The target is methionine aminopeptidase from Pseudomonas, possibly a single domain of it: MRPPTDTPFPQAALVTVELVAASPQAHVAQAWTFATPDATQQQRQLLMTARRALQNGIAQIRAGEPLSNVGSAIQHELDAGNAVAVHELVGYAMGQMRVQTPDVLGYKYTHGDATLMEAGQVLNVYVVAKSGTFGVRFLPPKLWTVLTRDGADSVMLSAMVEVTDDGHRVLSKLID

The starting design is a 63-residue minibinder: DEIIINITIHINTKEYKDEEDRKKLAKYVKKLLEEYLPKAEIDVEAERIENNIFIYVTIIIRN

Structure prediction before any mutation:
Amino acid sequence: MRPPTDTPFPQAALVTVELVAASPQAHVAQAWTFATPDATQQQRQLLMTARRALQNGIAQIRAGEPLSNVGSAIQHELDAGNAVAVHELVGYAMGQMRVQTPDVLGYKYTHGDATLMEAGQVLNVYVVAKSGTFGVRFLPPKLWTVLTRDGADSVMLSAMVEVTDDGHRVLSKLID
Amino acid sequence: DEIIINITIHINTKEYKDEEDRKKLAKYVKKLLEEYLPKAEIDVEAERIENNIFIYVTIIIRN
Repeated sequence: MRPPTDTPFPQAALVTVELVAASPQAHVAQAWTFATPDATQQQRQLLMTARRALQNGIAQIRAGEPLSNVGSAIQHELDAGNAVAVHELVGYAMGQMRVQTPDVLGYKYTHGDATLMEAGQVLNVYVVAKSGTFGVRFLPPKLWTVLTRDGADSVMLSAMVEVTDDGHRVLSKLID
Repeated sequence: DEIIINITIHINTKEYKDEEDRKKLAKYVKKLLEEYLPKAEIDVEAERIENNIFIYVTIIIRN
């Protein structure tokens, strides 16, 4: 994303971009939140916490391991950074359909789940985090748009990740 | 065959309260994208909900 200088872009501290692309052969998705020079220390901390959470969640991905390890690692990092996971939006497997089972939670699973990651799966891992204690809502015409109810900051980051026998391979590098 | 790209840009801001300013923002974004993707069909809308601006972009590229 361009910085806001020299453009008619509105003044903002956090800017979230979500991209979804489809062709008959493939689906691509990535969401990323950017901090502008106007961001406060608290807003930067939320974003950096979410980035660490995503990195650590991805690090759990390999064939034969429980899928729930991803959500546990994300939750651990969010807790450490005093951020709250948004439970209403989760990651998912990708394949013939953009969104397939299983869900990939961006928070700790509350029940036992024996789902194992399998080589060749593509997982779209989301970290959706906010400050504050109030929930969120979706906007009806654009159901994937999330607002906090109290105006508290939120961030959204995602990555498409292929499961391999020895680990994983990050597929989405739309933002470097 | 076609490629469909949907982009949503979410900005928490108190600016762009006026609908005409939001329309200008949408036209600016559309024109910028047309410079990079001259053969694409591009639609851009901008709306404000409370202290949030959403810019919705649809890009269709046909073979």

The site centers on a target strand running from Leu14 to Ser23. The binder's first strand pairs with it through backbone hydrogen bonds to Thr16, Glu18, Val20 and Ala22, extending a sheet. The target's loop from Thr7 to Ala12 lies at one end, and a second patch includes its Arg137, Leu139 and Leu147.

Every structure and binding outcome here comes from computation, and nothing was measured. Each design is compared with the baseline, the best one so far.

## Positions 4 and 11

What happens with threonine in place of Ile4 and methionine in place of Ile11, both on the binder's first strand? The modelled interface improves, and this design becomes the baseline.

Thr4 keeps the backbone hydrogen bond to the target's Ala22. Met11 touches the same target residues as isoleucine: Phe9, Pro10, Ala12 and Val15. Flexible, unbranched methionine may fit this nonpolar cluster more comfortably, but the contacts neither explain the gain nor single out either swap.

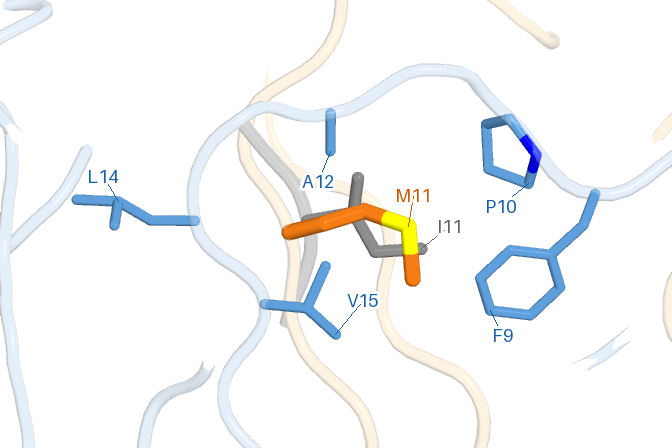
Methionine replaces Ile11 near the target's Phe9, Pro10, Ala12 and Val15, with the old side chain gray, the new one orange and target residues blue. The close-ups each come from a single predicted structure, whose polar contacts are dashed; only those that persist from model to model count as bonds in the text.

## Positions 5 and 11

How does the same strand fare with tyrosine in place of Ile5 and valine in place of Met11? The design is predicted to bind worse.

Tyr5 still touches the target's Ala21 but leaves Leu19, and the shorter Val11 no longer reaches the target's Phe9 or Ala12. The binder's Thr13 also loses its hydrogen bond to the backbone of the target's Gln11. Thinner packing at either position could be responsible.

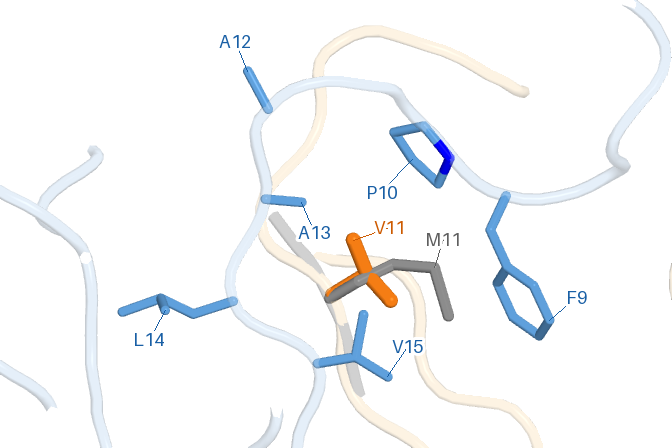
Valine replaces Met11 near the target's Phe9, Pro10 and Val15.

## Positions 12 and 15

What about methionine in place of Asn12, at the strand's end, and tyrosine in place of Glu15, in the following loop? Predicted binding is about the same, so the baseline stays.

Met12 rests against the target's Asp153, whereas asparagine only grazed the target. Tyr15 reaches the target's Met1 but gives up the hydrogen bond to Gln11, as does the binder's Thr13. Gains and losses may cancel.

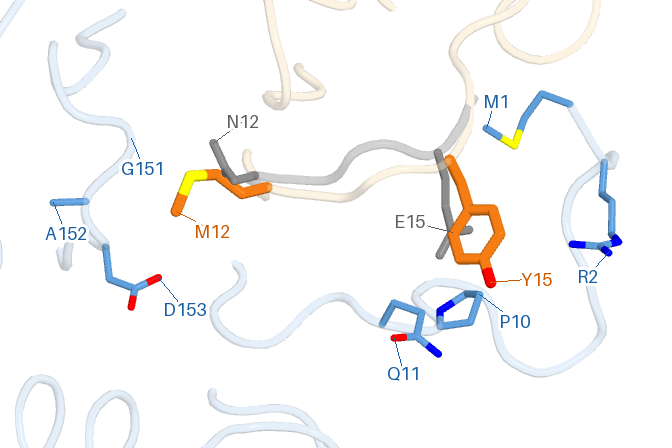
Methionine replaces Asn12 and tyrosine replaces Glu15, with the target's Met1, Pro10, Gln11 and Asp153 nearby.

## Positions 13 and 47

What follows from lysine in place of Thr13 in that loop and tyrosine in place of Glu47 on the second strand? The modelled interface deteriorates sharply.

Lys13 stays against the target's Pro10 but lacks threonine's hydrogen bond to the Gln11 backbone, and the binder's Glu15 loses its hold there too. A short hydroxyl side chain probably suits this spot better. Position 47 makes no lasting target contact either way, though it could affect the fold.

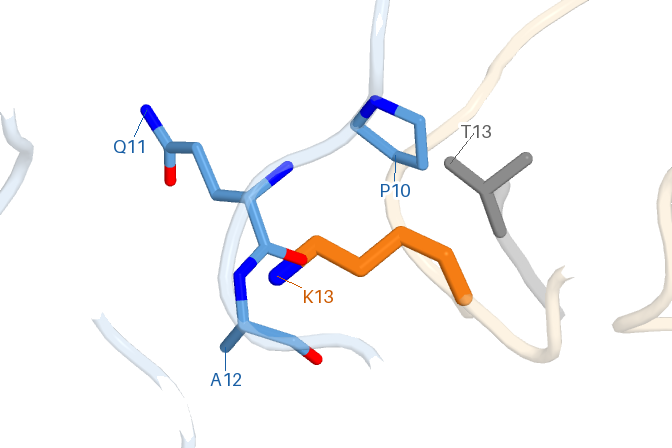
Lysine replaces Thr13 beside the target's Pro10, Gln11 and Ala12.

## Positions 6 and 9

What does the first strand make of phenylalanine in place of Asn6 and leucine in place of Ile9? This design is a poorer predicted binder.

Position 6 keeps its backbone bond to the target's Val20, and position 9 still lies against the target's Val17. The contacts leave the decline unexplained.

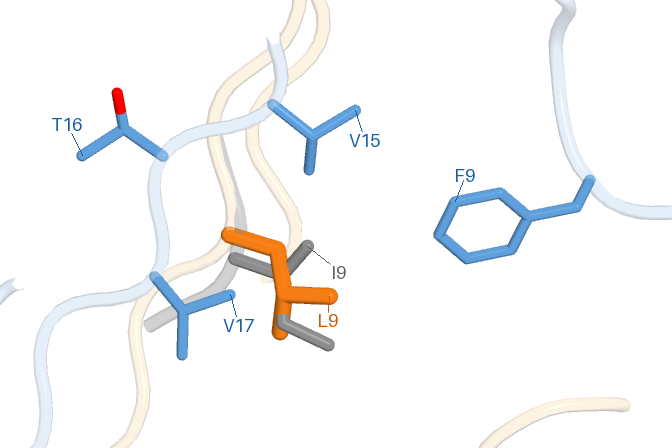
Leucine replaces Ile9 near the target's Val15 and Val17.

## Positions 15 and 54

What comes of arginine in place of Glu15 and, on the third strand, asparagine in place of Phe54? The design is predicted to bind less well.

Arg15 hydrogen-bonds to the backbone of the target's Phe9 instead of Gln11, and the binder's Thr13 loses its Gln11 bond. Small, polar Asn54 abandons the contact that the aromatic ring made with the target's Thr145. Either loss could matter.

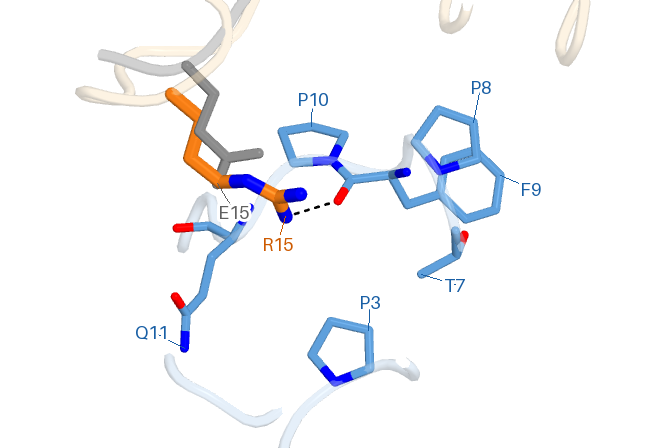
Arginine replaces Glu15 near the target's Phe9, Pro10 and Gln11.

## Positions 2 and 15

How does glutamine in place of Glu2, near the chain's start, combine with proline in place of Glu15? The modelled interface deteriorates.

Position 2 only brushes the target before and after. Pro15 loses glutamate's contacts with the target's Pro10 and Gln11, and the binder's Thr13 again loses its hydrogen bond. Proline restricts the backbone and may reshape this loop.

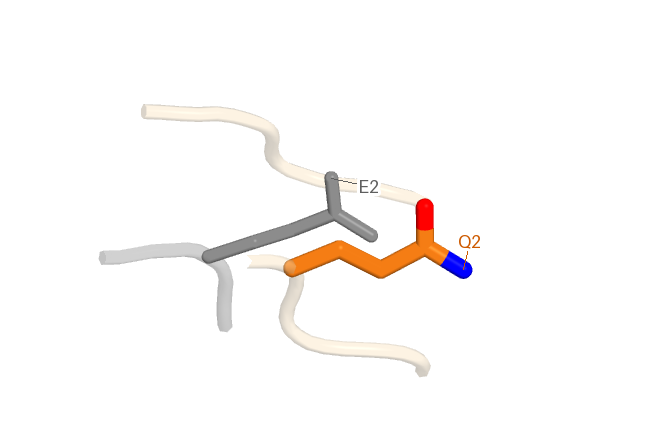
Glutamine replaces Glu2, with no target residue close enough to be drawn.

## Positions 10 and 25

What if the binder has valine in place of His10 on the first strand and tryptophan in place of Leu25 in the helix? It is predicted to bind worse.

Val10 preserves the backbone bond to the target's Thr16. Trp25 keeps the target's Phe9 but trades Pro10 for Pro3, while the binder's Thr13 loses both Pro10 and Gln11. The bulky ring may displace the target's loop.

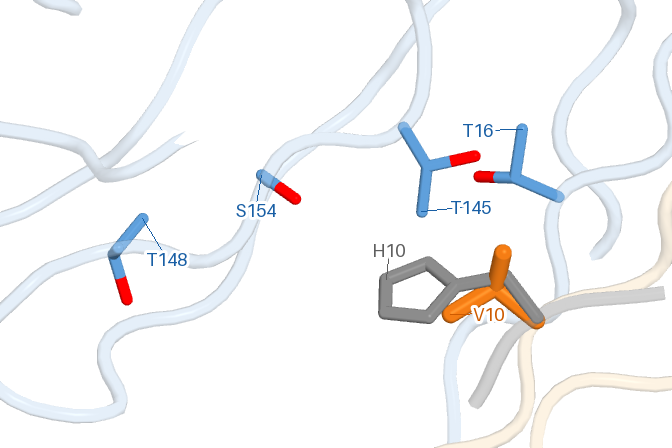
Valine replaces His10 near the target's Thr16, Thr148 and Ser154.

## Positions 3 and 10

What is the effect of threonine in place of Ile3 and leucine in place of His10, both on the first strand? The modelled interface is essentially unchanged, and neither swap is kept.

Thr3 settles against the target's Ser23, which isoleucine only skimmed. Leu10 keeps the bond to the target's Thr16, as expected of a bond made by the main chain.

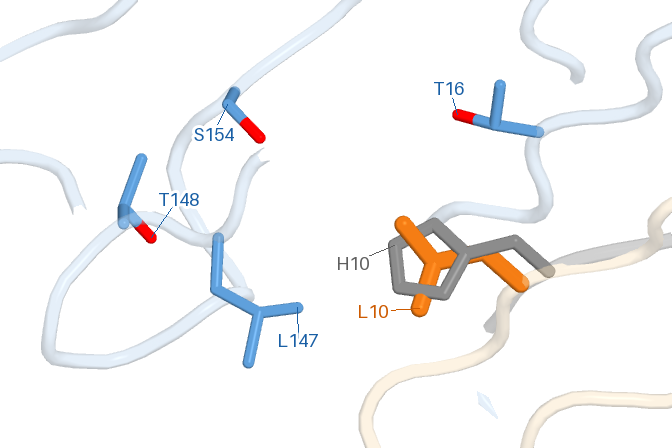
Leucine replaces His10 near the target's Thr16, Leu147 and Ser154.

## Positions 10 and 25 again

How do lysine in place of His10 and asparagine in place of Leu25 perform together? They give a poorer predicted binder.

Lys10 adds hydrogen bonds to the target's Ser154 and Val146 backbone. Asn25 keeps the target's Phe9 but loses Pro10. A polar group against these nonpolar rings may cost more than the new bonds return.

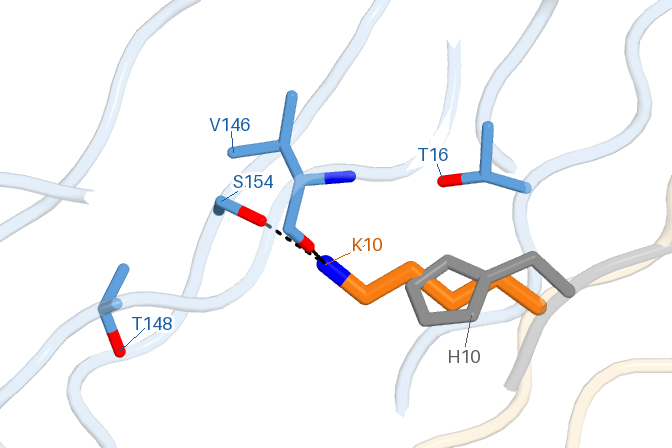
Lysine replaces His10 near the target's Thr16, Val146 and Ser154.

## Positions 11 and 16

What changes with leucine in place of Met11 and, in the adjoining loop, valine in place of Tyr16? The modelled interface gets worse.

Leu11 retains methionine's partners. Tyrosine lay against the target's Pro8, Phe9 and Pro10 and hydrogen-bonded to the Pro8 backbone, but Val16 does none of this, and the binder's Glu15 also lets go. Aromatic rings pack well against prolines, so losing tyrosine is the likelier cause.

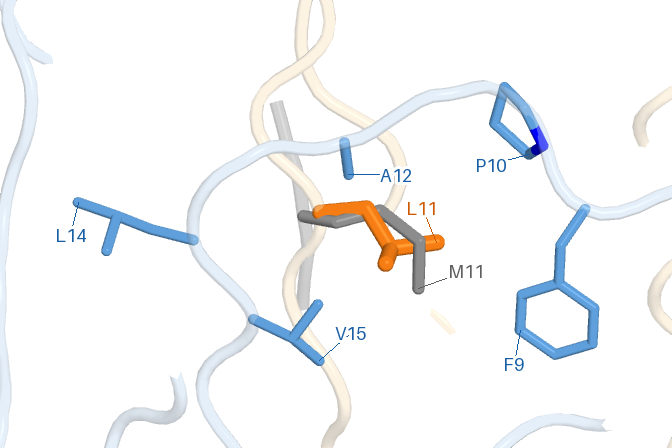
Leucine replaces Met11 near the target's Phe9, Pro10, Ala12 and Val15.

## Positions 6 and 9 again

Where does alanine in place of Asn6, with leucine in place of Ile9, leave the design? It is predicted to bind worse.

The contacts with the target's Val20 and Val17 persist. Both designs with Leu9 decline, which hints that isoleucine, branched close to the backbone, better supports this strand. Both also lack Asn6, however, so the cause stays open.

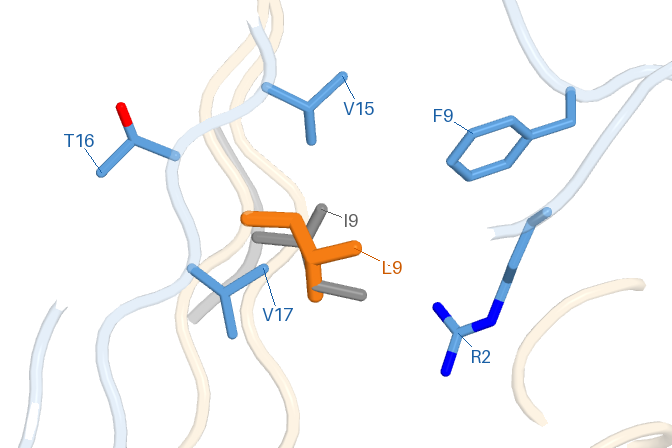
Leucine replaces Ile9 near the target's Phe9, Val15 and Val17.

## Positions 8 and 56

What results from proline in place of Thr8, midway along the first strand, and phenylalanine in place of Tyr56 on the third? The design is a far poorer predicted binder, with no reliable placement on the target.

In the baseline, Thr8 pairs with the backbone of the target's Glu18, and Tyr56 touches the target's Lys142. Proline has no backbone amide hydrogen to donate and probably breaks the pairing, a more drastic change than losing tyrosine's hydroxyl.

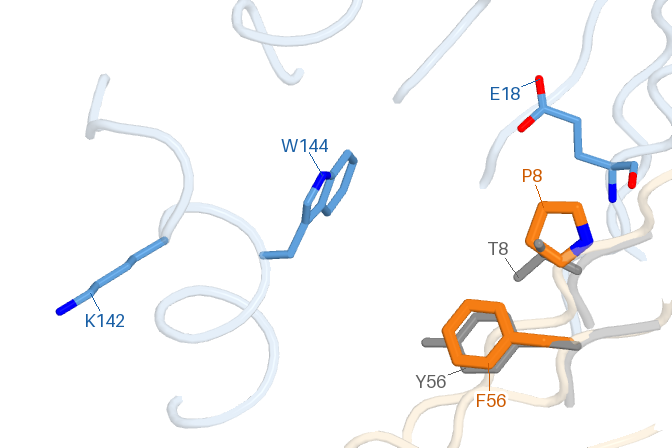
Proline replaces Thr8 and phenylalanine replaces Tyr56, with the target's Glu18, Lys142 and Trp144 drawn.

## Positions 8 and 12

What happens to the first strand with isoleucine in place of Thr8 and lysine in place of Asn12? The design is predicted to bind better and becomes the baseline.

Ile8 keeps the backbone bond to the target's Glu18 and adds nonpolar contact with its Trp144. Where asparagine hardly touched, Lys12 forms a salt bridge with the target's Asp153 and a hydrogen bond to its Gly151 backbone. Both swaps match their surroundings chemically, and either or both could account for the gain.

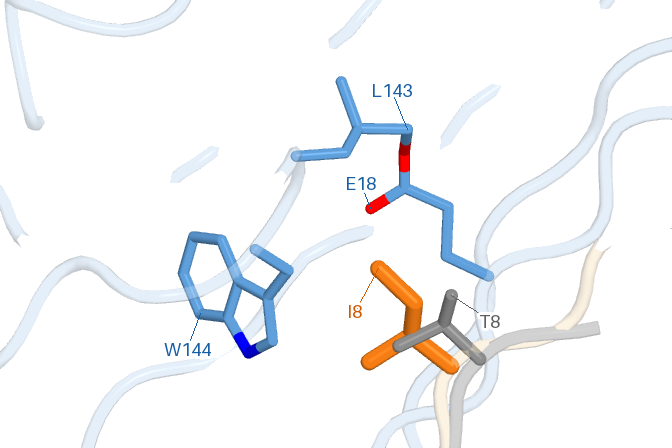
Isoleucine replaces Thr8 near the target's Glu18 and Trp144.

## Positions 15 and 51

What about two loop swaps, glutamine in place of Glu15 and aspartate in place of Asn51? Predicted binding holds roughly level, and the baseline stands.

Gln15 reproduces glutamate's packing against the target's Pro10 and Gln11, along with the hydrogen bond, suggesting that the charge is dispensable. Position 51 has no lasting target contact in either form.

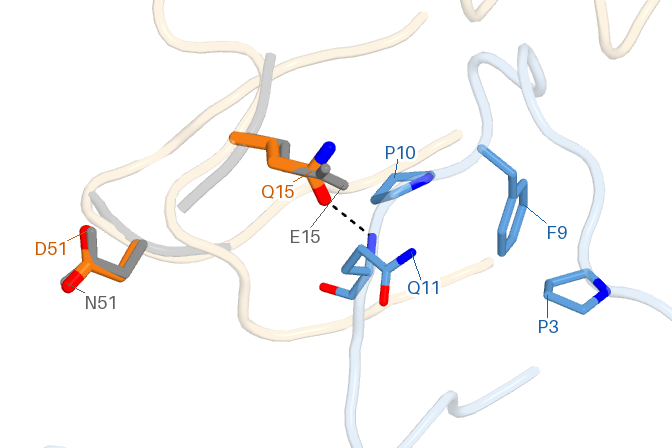
Glutamine replaces Glu15 and aspartate replaces Asn51, with the target's Phe9, Pro10 and Gln11 drawn.

## Positions 9 and 21

How does the binder respond to tyrosine in place of Ile9 and, in the helix, serine in place of Asp21? It is predicted to bind much worse, and its position on the target becomes uncertain.

In the baseline, Ile9 sits against the target's Val17, while Asp21 has no lasting target contact. Tyrosine may be too large for that space, though without a trustworthy structure this remains a guess.

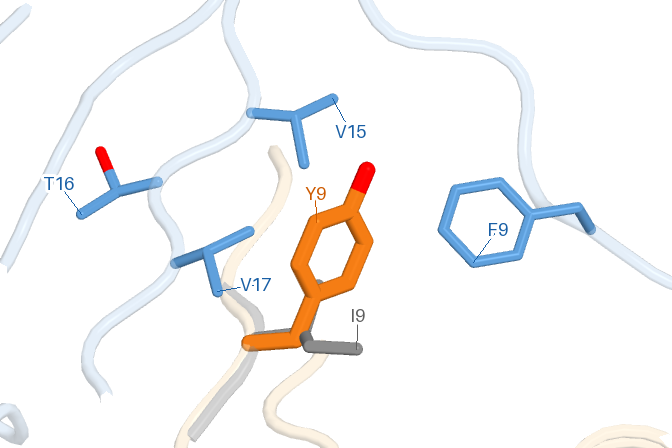
Tyrosine replaces Ile9 near the target's Val15 and Val17, with the variant laid onto the baseline's pose.

## Positions 10 and 11

What follows from leucine in place of His10 and valine in place of Met11? The modelled interface deteriorates markedly.

Leu10 keeps the backbone bond to the target's Thr16 but loses the contact with Trp144 that histidine makes in this baseline. Val11 retains methionine's partners this time, so the contacts hardly explain so large a drop. Leu10 appeared earlier without a decline, whereas both designs with Val11 decline, which casts suspicion on valine without isolating it.

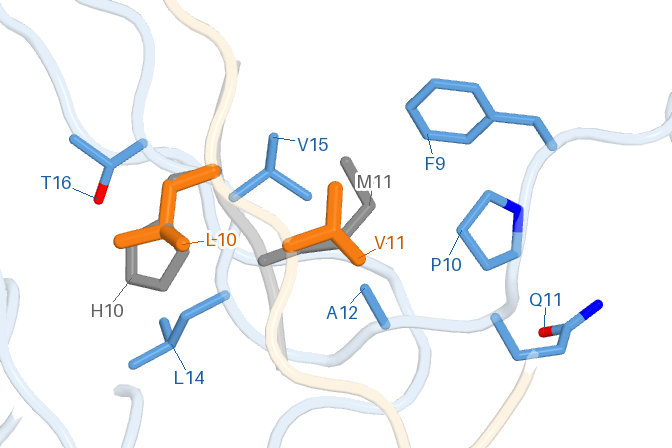
Leucine replaces His10 and valine replaces Met11 near the target's Phe9, Pro10, Val15 and Thr16.

## The resulting binder

The best design carries Thr4, Ile8, Met11 and Lys12. It is a better predicted binder than the starting design, and its interface is modelled with confidence.

Its sequence is: DEITINIIIHMKTKEYKDEEDRKKLAKYVKKLLEEYLPKAEIDVEAERIENNIFIYVTIIIRN

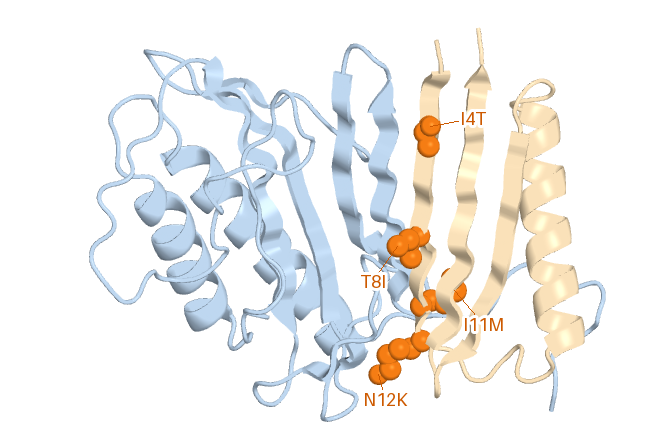
The whole final complex shows the target in pale blue and the binder in pale orange, with side chains that differ from the start as orange spheres.

## What this target wants

Because the swaps came in pairs, preferences at single positions are inferences. The predictions favor an unbroken strand whose positions 4, 6, 8 and 10 pair with the target's Ala22, Val20, Glu18 and Thr16. Between these, they favor isoleucines at 5, 7 and 9 against the target's Ala21, Leu19 and Val17, then methionine at 11 against its Phe9, Pro10, Ala12 and Val15.

The favored design also offers nonpolar Ile8 and the His10 ring to the target's Trp144, and positively charged Lys12 to its Asp153. It holds the target's loop through Thr13 and glutamate at 15 (glutamine appears comparable), which hydrogen-bond to the Gln11 backbone, with Tyr16 and Leu25 against Pro10. At the second patch, the binder's Phe54 covers the target's Trp144, Thr145 and Leu147, and its Glu50 forms a salt bridge with the target's Arg137.

The predictions argue against proline in the pairing strand or at 15, tyrosine at 5 or 9, valine at 11, lysine at 13, very bulky or polar residues at 25, and removing the aromatic rings at 16 and 54.